The target is the FAD assembly factor SdhE from an Alphaproteobacteria bacterium.

Target sequence: MSESQQDKVRRLIYQSCYTGTRETDTLLCQFAKDTLSDMDETELNSYEDLLELGDPAIWGIVSGQLETPANFNRLALDRLITHVKSRQ

Starting nanobody, numbered sequentially along the chain: QVQLQESGGGLVQAGGSLRLSCAASGNISSIRGMGWYRQAPGKEREFVAAISSSGITLYADSVKGRFTISRDNAKNTVYLQMNSLKPEDTAVYYCASLRSGYWGQGTQVTVSS

Backbone model:
């Protein structure tokens, strides 16, 4: 049974808020609530992959210390980087 | 509950290769992203590689081009192919379920000059 996009957004918001470290959850929870409903399916899939890769991946990619995966959707990543920078 | 068991570690000469395996068992439906970390004596545990359930991979710069992470979802197993090994790769390597916080007990990799 396929998951609707609305259900996927709800699930990813939950995962952003509650499944990482406290610092990461705090950042990603706000981002997810503000942004995921505006993403298309391709962006949502890349965001899901980012969550699966975990906190070191999230912080490493956002800080520029790790190269982004070659087949990763840049729009989703760029939205997250913009969000992180706006909180500085 | 999820159990992760690493295997494949050992002693190898510099320039050699090893293939690590991480088998998952238990409530495996909760497993999504998987990865490898390593910890050398006296150092903090560091990220090595990760792979998403869809197959997206990410590597630390220190291992990129030398290590390859892969997964076999039918066997619930993740692999780390380590090529061109260097003495600085010497560490205990840990498998992890990245979002759910499960860790294996670790396998020792020792690279001699």

All structures and outcomes here come from a structural model, so they are likely but have not been verified by measurement.

## Round 1

What does alanine in place of the binder's Leu58, in CDR2, do?

Prediction: The design ranks higher and becomes the running best. Leucine rested against the target's Ala57, Ile61, Leu66 and Pro69, whereas alanine only grazes the surface. The binder's Ala50 now meets target Leu53, so removing bulk may let this face sit closer, although binder Phe47 leaves target Leu66.

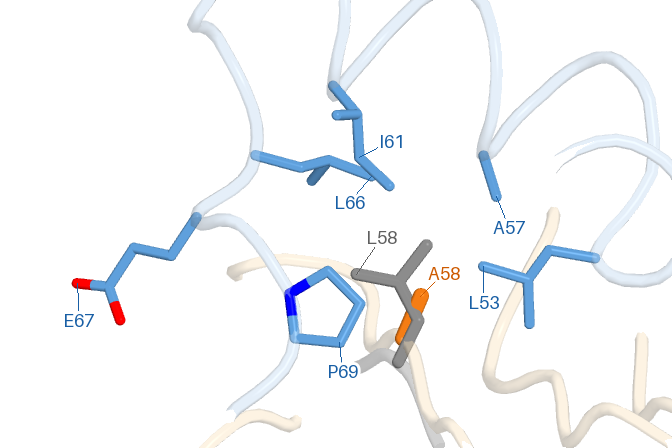
Alanine in place of Leu58 near target Ala57, Ile61, Leu66 and Pro69, with the old side chain gray, the new one orange and target residues blue. Each close-up shows one of several predicted models, with close polar atoms joined by dashes; the discussion ignores those that don't recur across predictions.

## Round 2

How does the binder fare with tyrosine in place of Gly33 (CDR1) and lysine in place of Ser53 (CDR2)?

Prediction: It ranks far lower, and the model cannot place it confidently. Gly33 lay just within reach of target Glu52, to which Ser53 hydrogen-bonded through both backbone and side chain. Crowding by the ring or loss of the serine hydroxyl could be responsible.

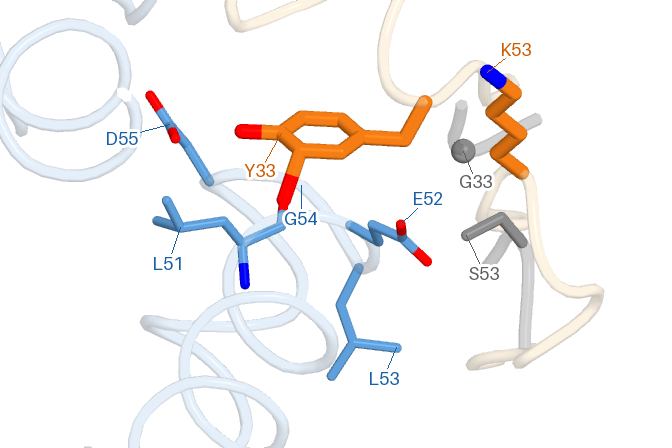
Tyrosine in place of Gly33 and lysine in place of Ser53, near target Glu52 and Leu53.

## Round 3

What follows from tryptophan in place of Ala50, in CDR2?

Prediction: The variant ranks far lower. Alanine sat against target Leu53. Tryptophan hydrogen-bonds to that residue's backbone and reaches target Gly54 and Pro56, but the pose shifts and binder Ser52 loses its hydrogen bond to target Asp49. The indole seems too large to fit without displacing its neighbours.

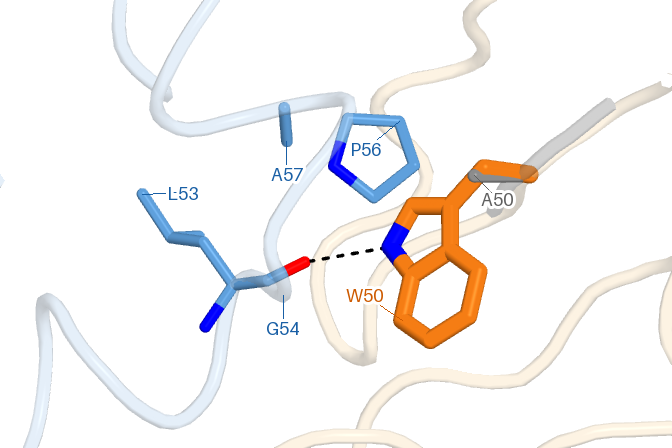
Tryptophan in place of Ala50 near target Leu53, Gly54 and Pro56, with the old binder laid onto the new pose.

## Round 4

What happens with serine in place of Arg32, in CDR1?

Prediction: This design ranks higher and takes over as the running best. Arginine formed a salt bridge with target Glu48, but also brought its positive charge close to target Arg11. Serine gives up both and still touches target Glu52. Relief from that repulsion plausibly outweighs the lost bridge.

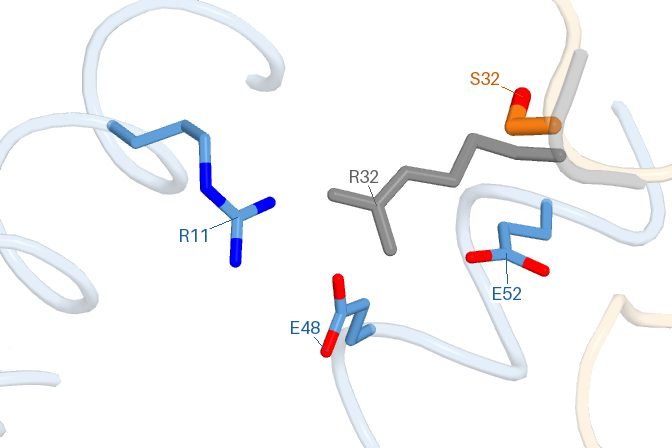
Serine in place of Arg32, with target Arg11, Glu48 and Glu52.

## Round 5

What is the effect of alanine in place of Gly33 (CDR1) with glycine in place of Ser52 (CDR2)?

Prediction: The pair ranks far lower and yields no reliable pose. Glycine lacks the hydroxyl that Ser52 offered to target Asp49. At position 33, beside target Glu52, even a methyl group might crowd the site or restrict the loop. The two effects cannot be separated here.

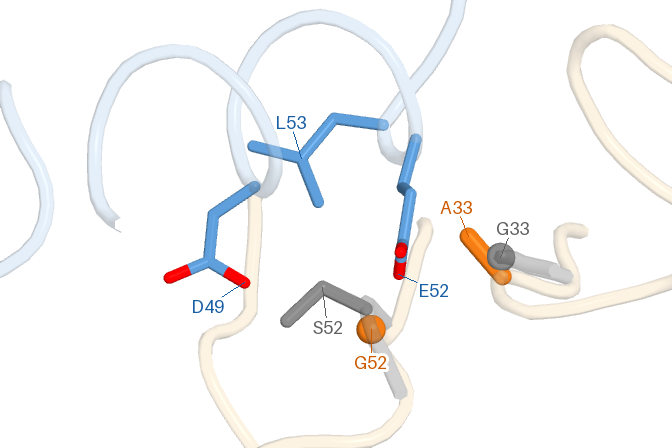
Glycine in place of Ser52 and alanine in place of Gly33, laid onto the earlier pose near target Asp49 and Glu52.

## Round 6

Where do arginine in place of Ser54 (CDR2) and asparagine in place of Leu98 (CDR3) leave the design?

Prediction: It ranks higher, and both edits enter the running best. Arg54 exchanges serine's hydrogen bond to target Asp49 for a salt bridge and also lies against target Asn45. Leu98 leaned on target Pro56, whereas the Asn98 amide can hydrogen-bond to the backbone of target Glu52 and Leu53. Binder Ile56 also gains target Phe72. Either edit, or both, may account for the rise.

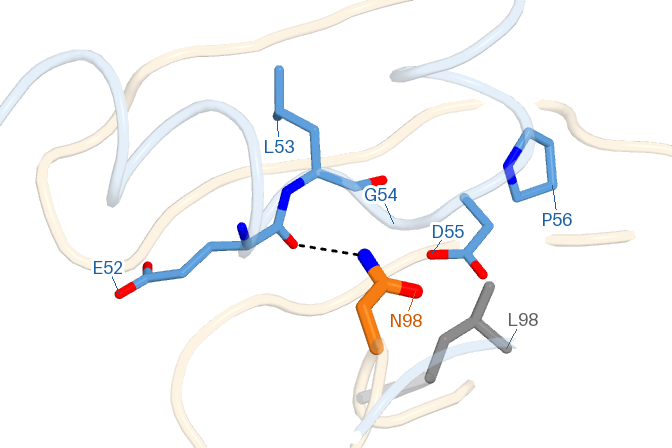
Asparagine in place of Leu98, alongside target Glu52, Leu53, Gly54 and Pro56.

## Round 7

What does lysine in place of Asn98, in CDR3, bring?

Prediction: The result ranks far lower. Lysine makes a salt bridge with target Asp55 and a hydrogen bond to the backbone of target Thr19. However, asparagine's backbone bonds disappear, and neighbouring Arg99 loses its own bond to Thr19. A short amide apparently suits this spot better than a long, charged chain.

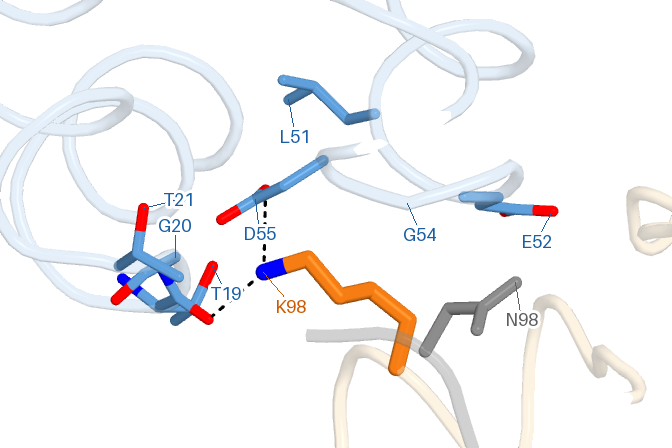
Lysine in place of Asn98, with target Thr19, Glu52, Gly54 and Asp55.

## Round 8

How does proline in place of Ile56, in CDR2, compare?

Prediction: The design ranks about the same, so the running best keeps isoleucine. Proline stays against target Asp49 but no longer reaches target Pro69 or Phe72, while binder Lys64 adds contact with target Glu67. Those two hydrophobic contacts appear dispensable.

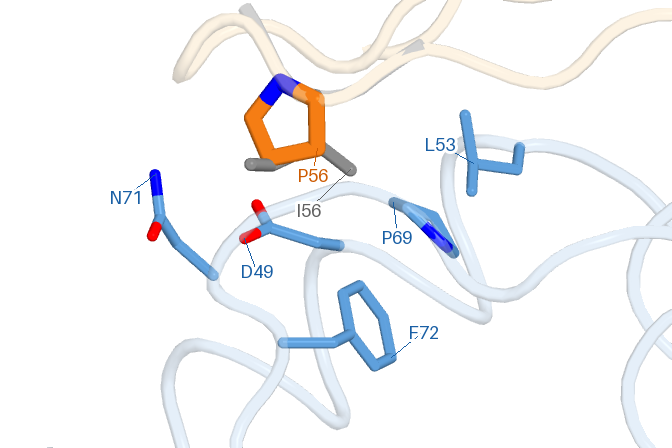
Proline in place of Ile56, near target Asp49, Pro69 and Phe72.

## Round 9

What comes of glycine in place of Ser52 and tyrosine in place of Ala58, both in CDR2?

Prediction: Together they rank far lower. Gly52 loses the hydrogen bond to target Asp49. Tyr58 spreads across target Ala57, Ile61 and the loop from Glu67 to Pro69, while binder Phe47 loses target Ala57 and Leu66, and binder Lys64 loses its salt bridge to Glu67. Bulk at 58 may displace these framework contacts, though the missing serine could matter as much.

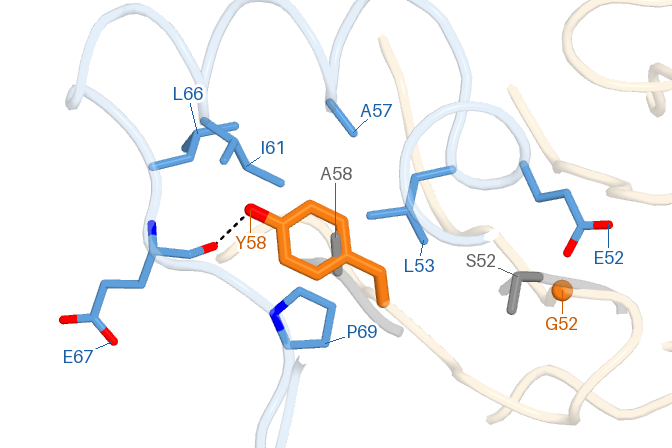
Tyrosine in place of Ala58 and glycine in place of Ser52, with target Glu52, Ala57, Ile61, Glu67 and Pro69.

## Round 10

How does CDR2 respond to leucine in place of Arg54 and histidine in place of Ile56?

Prediction: The variant ranks lower. Leucine touches target Asp49 but cannot form arginine's salt bridge. Histidine retains target Pro69 and Phe72 and adds hydrogen bonds to Asp49 and the backbone of target Asn71, while binder Ser52 and Ala58 lose packing. The missing charge pair is a plausible cause, but it is not tested alone.

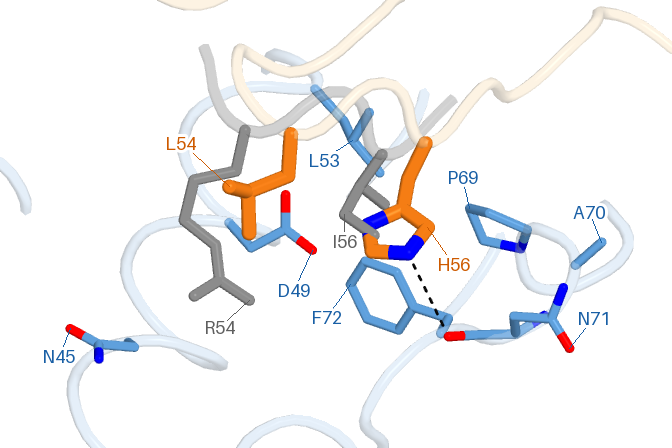
Histidine in place of Ile56 and leucine in place of Arg54, near target Asp49, Pro69, Asn71 and Phe72.

## Round 11

What does valine in place of Ser52, in CDR2, change?

Prediction: With valine the binder ranks lower. The new side chain fits against target Asp49, Glu52 and Leu53 but has no hydroxyl to bond with Asp49. This single edit suggests that a polar partner for the carboxylate is worth more here than added hydrophobic contact.

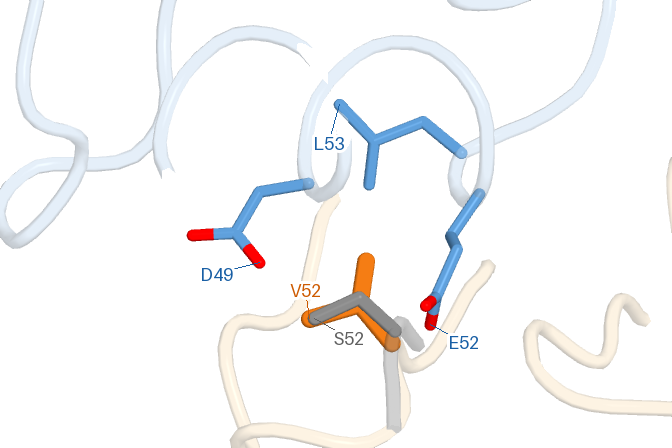
Valine in place of Ser52, with target Asp49, Glu52 and Leu53.

## Round 12

What about arginine in place of Gly33 (CDR1) and glycine in place of Ser100 (CDR3)?

Prediction: This combination ranks far lower, with no trustworthy placement on the target. Ser100 had no stable contact to lose, and Gly33 only brushed target Glu52. Tyrosine, alanine and arginine at 33 have each accompanied loss of the pose, which hints that glycine is needed, although each came with a second edit.

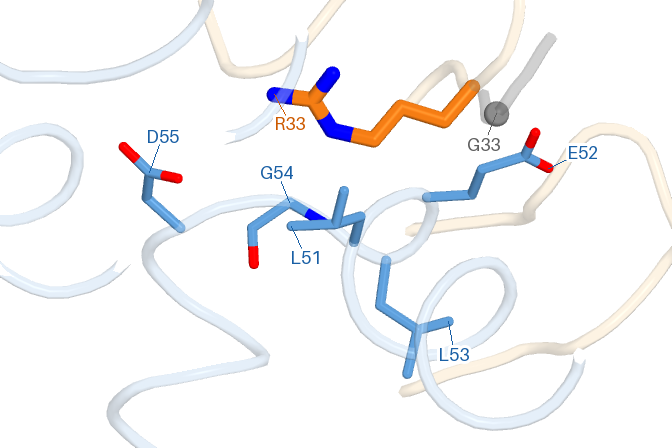
Arginine in place of Gly33, near target Glu52, Leu53 and Asp55.

## Round 13

What results from leucine in place of Ala58 (CDR2) and leucine in place of Asn98 (CDR3)?

Prediction: Restoring these two starting residues ranks far lower. Leu58 again covers target Ala57, Ile61 and Leu66, while Leu98 trades the bonds to the backbone of target Glu52 and Leu53 for contact with target Pro56. Rounds 1 and 7 suggest that both edits may contribute.

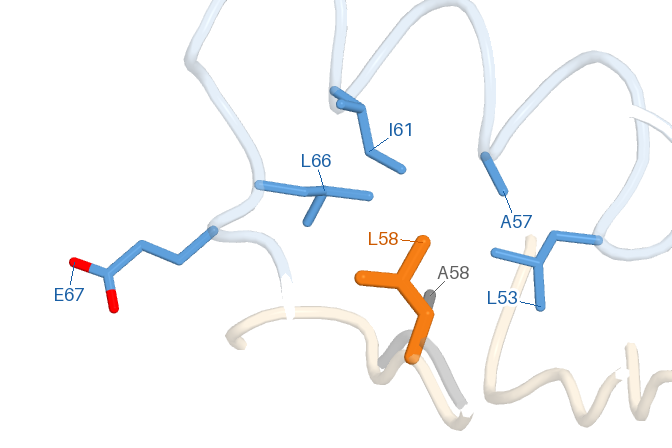
Leucine in place of Ala58, with target Leu53, Ala57, Ile61 and Leu66.

## Round 14

How do serine in place of Tyr59 (CDR2) and tyrosine in place of Arg99 (CDR3) perform?

Prediction: They rank lower than the running best. Either residue at 59 merely skims target Leu66. Arg99, by contrast, formed salt bridges with target Asp25 and Asp55 and hydrogen bonds with target Thr19 and the Gln15 backbone. Tyrosine only rests against Gln15 and Thr19, so losing this polar network is the likelier cause.

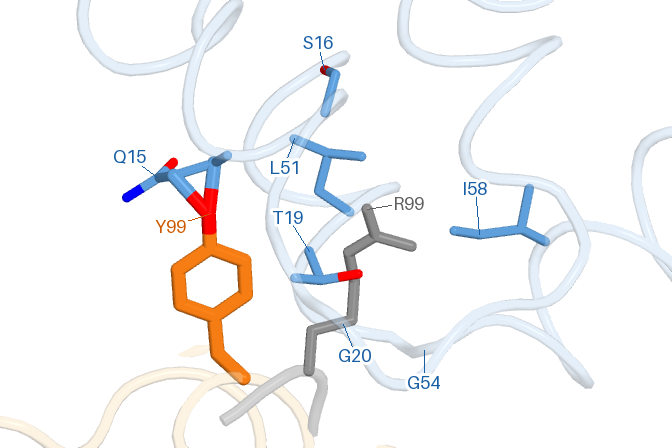
Tyrosine in place of Arg99, near target Gln15, Thr19, Gly20 and Leu51.

## Round 15

What happens in CDR2 with asparagine in place of Ile51 and aspartate in place of Arg54?

Prediction: The design ranks far lower, and its pose is uncertain. Aspartate would put a negative charge where arginine paired with target Asp49. Ile51 hardly reached the target, but this position usually supports the nanobody's core, so a polar replacement might also unsettle the loop.

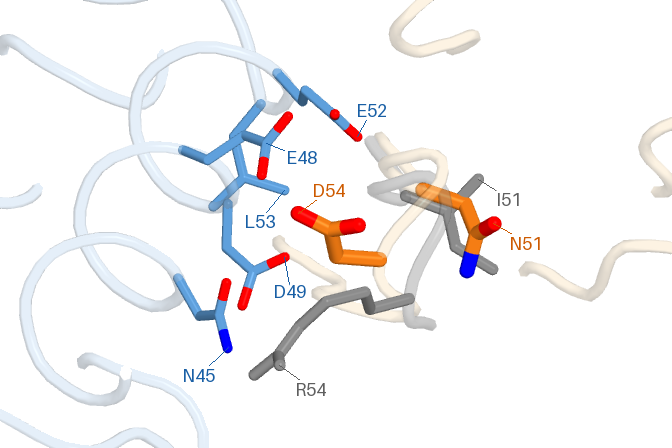
Aspartate in place of Arg54 and asparagine in place of Ile51, laid onto the earlier pose near target Asn45, Asp49 and Glu52.

## Round 16

What is the outcome of arginine in place of Met34, in CDR1?

Prediction: It ranks neither clearly higher nor lower, and methionine stays. Both residues make only glancing contact with target Glu52, so the added charge finds no partner across the interface.

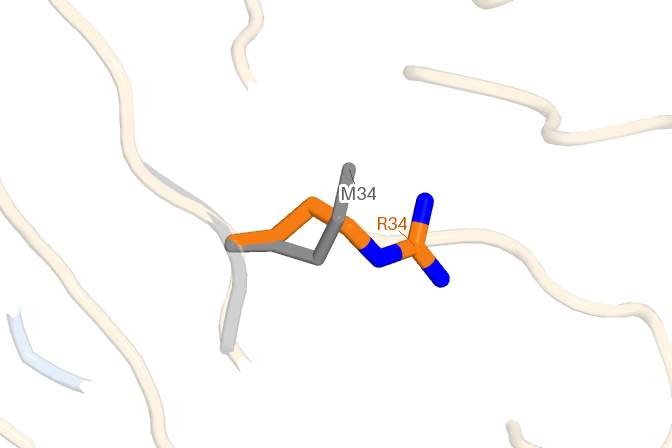
Arginine in place of Met34, with no target residue close enough to be drawn.

## Round 17

How does the design do with aspartate in place of Ser32 (CDR1) and proline in place of Asn98 (CDR3)?

Prediction: The double edit ranks lower. Asp32 still touches target Glu52 but now sets one negative charge beside another. Pro98 cannot donate hydrogen bonds and has no lasting contact with the target. Repulsion and the lost backbone bonds could each play a part.

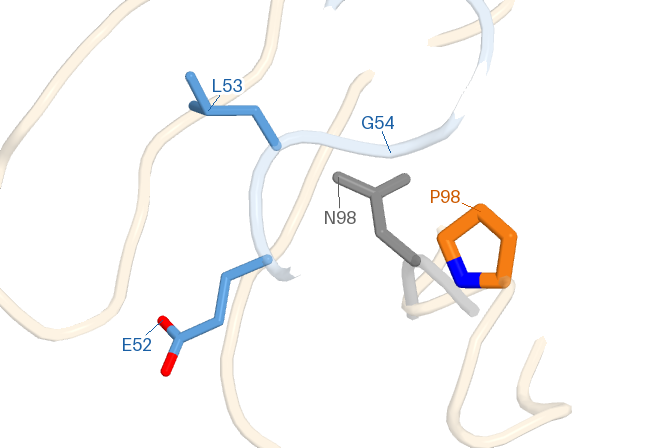
Proline in place of Asn98, near target Glu52, Leu53 and Gly54.

## Round 18

What follows from aspartate in place of Tyr59 (CDR2) and aspartate in place of Asn98 (CDR3)?

Prediction: This variant ranks lower. Position 59 remains at the fringe of target Leu66. Asp98 resembles asparagine in shape but lacks its donor group, and the bonds to target Glu52 and Leu53 vanish. It bonds instead to the backbone of target Asp55, close to that residue's like charge, which makes 98 the more probable source of the drop.

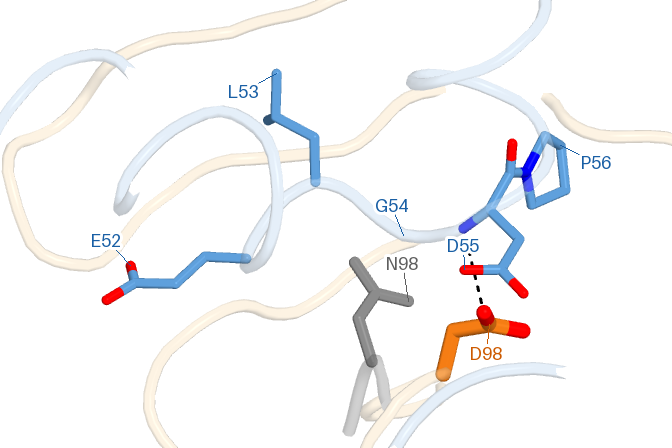
Aspartate in place of Asn98, with target Glu52, Leu53, Gly54 and Asp55.

## What the predictions favor

The best design overall comes from round 6 and carries Ser32, Arg54, Ala58 and Asn98. It ranks far higher than the start, with a confidently predicted interface.

Final sequence: QVQLQESGGGLVQAGGSLRLSCAASGNISSISGMGWYRQAPGKEREFVAAISSRGITAYADSVKGRFTISRDNAKNTVYLQMNSLKPEDTAVYYCASNRSGYWGQGTQVTVSS

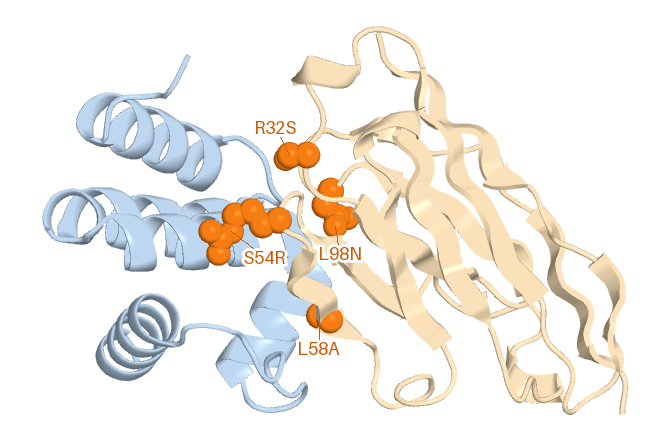
The whole final complex, with the target pale blue, the binder pale orange and the side chains that differ from the start as orange spheres.

The predictions favor a binder that meets the acidic stretch from target Asp49 to Asp55 with hydrogen-bond donors and well-placed positive charge. In CDR2, Ser52 and Arg54 engage target Asp49, and Ser53 engages target Glu52. In CDR3, the neutral amide of Asn98 bonds to the target backbone, while Arg99 bridges target Asp25 and Asp55. Framework Phe47 supplies an aromatic face for target Pro56, Ala57 and Leu66, and Lys64 pairs with target Glu67.

Small residues are preferred at binder positions 50 and 58, against target Leu53, along with neutral serine at 32 and probably glycine at 33. Positions 34 and 56 each tolerate the one substitution tested there alone. The model argues against bulk at 50 or 58, valine at 52, lysine at 98 and arginine near target Arg11. Less certainly, because those edits came in pairs, it also disfavors acidic side chains at 32, 54 and 98, beside the target's own carboxylates.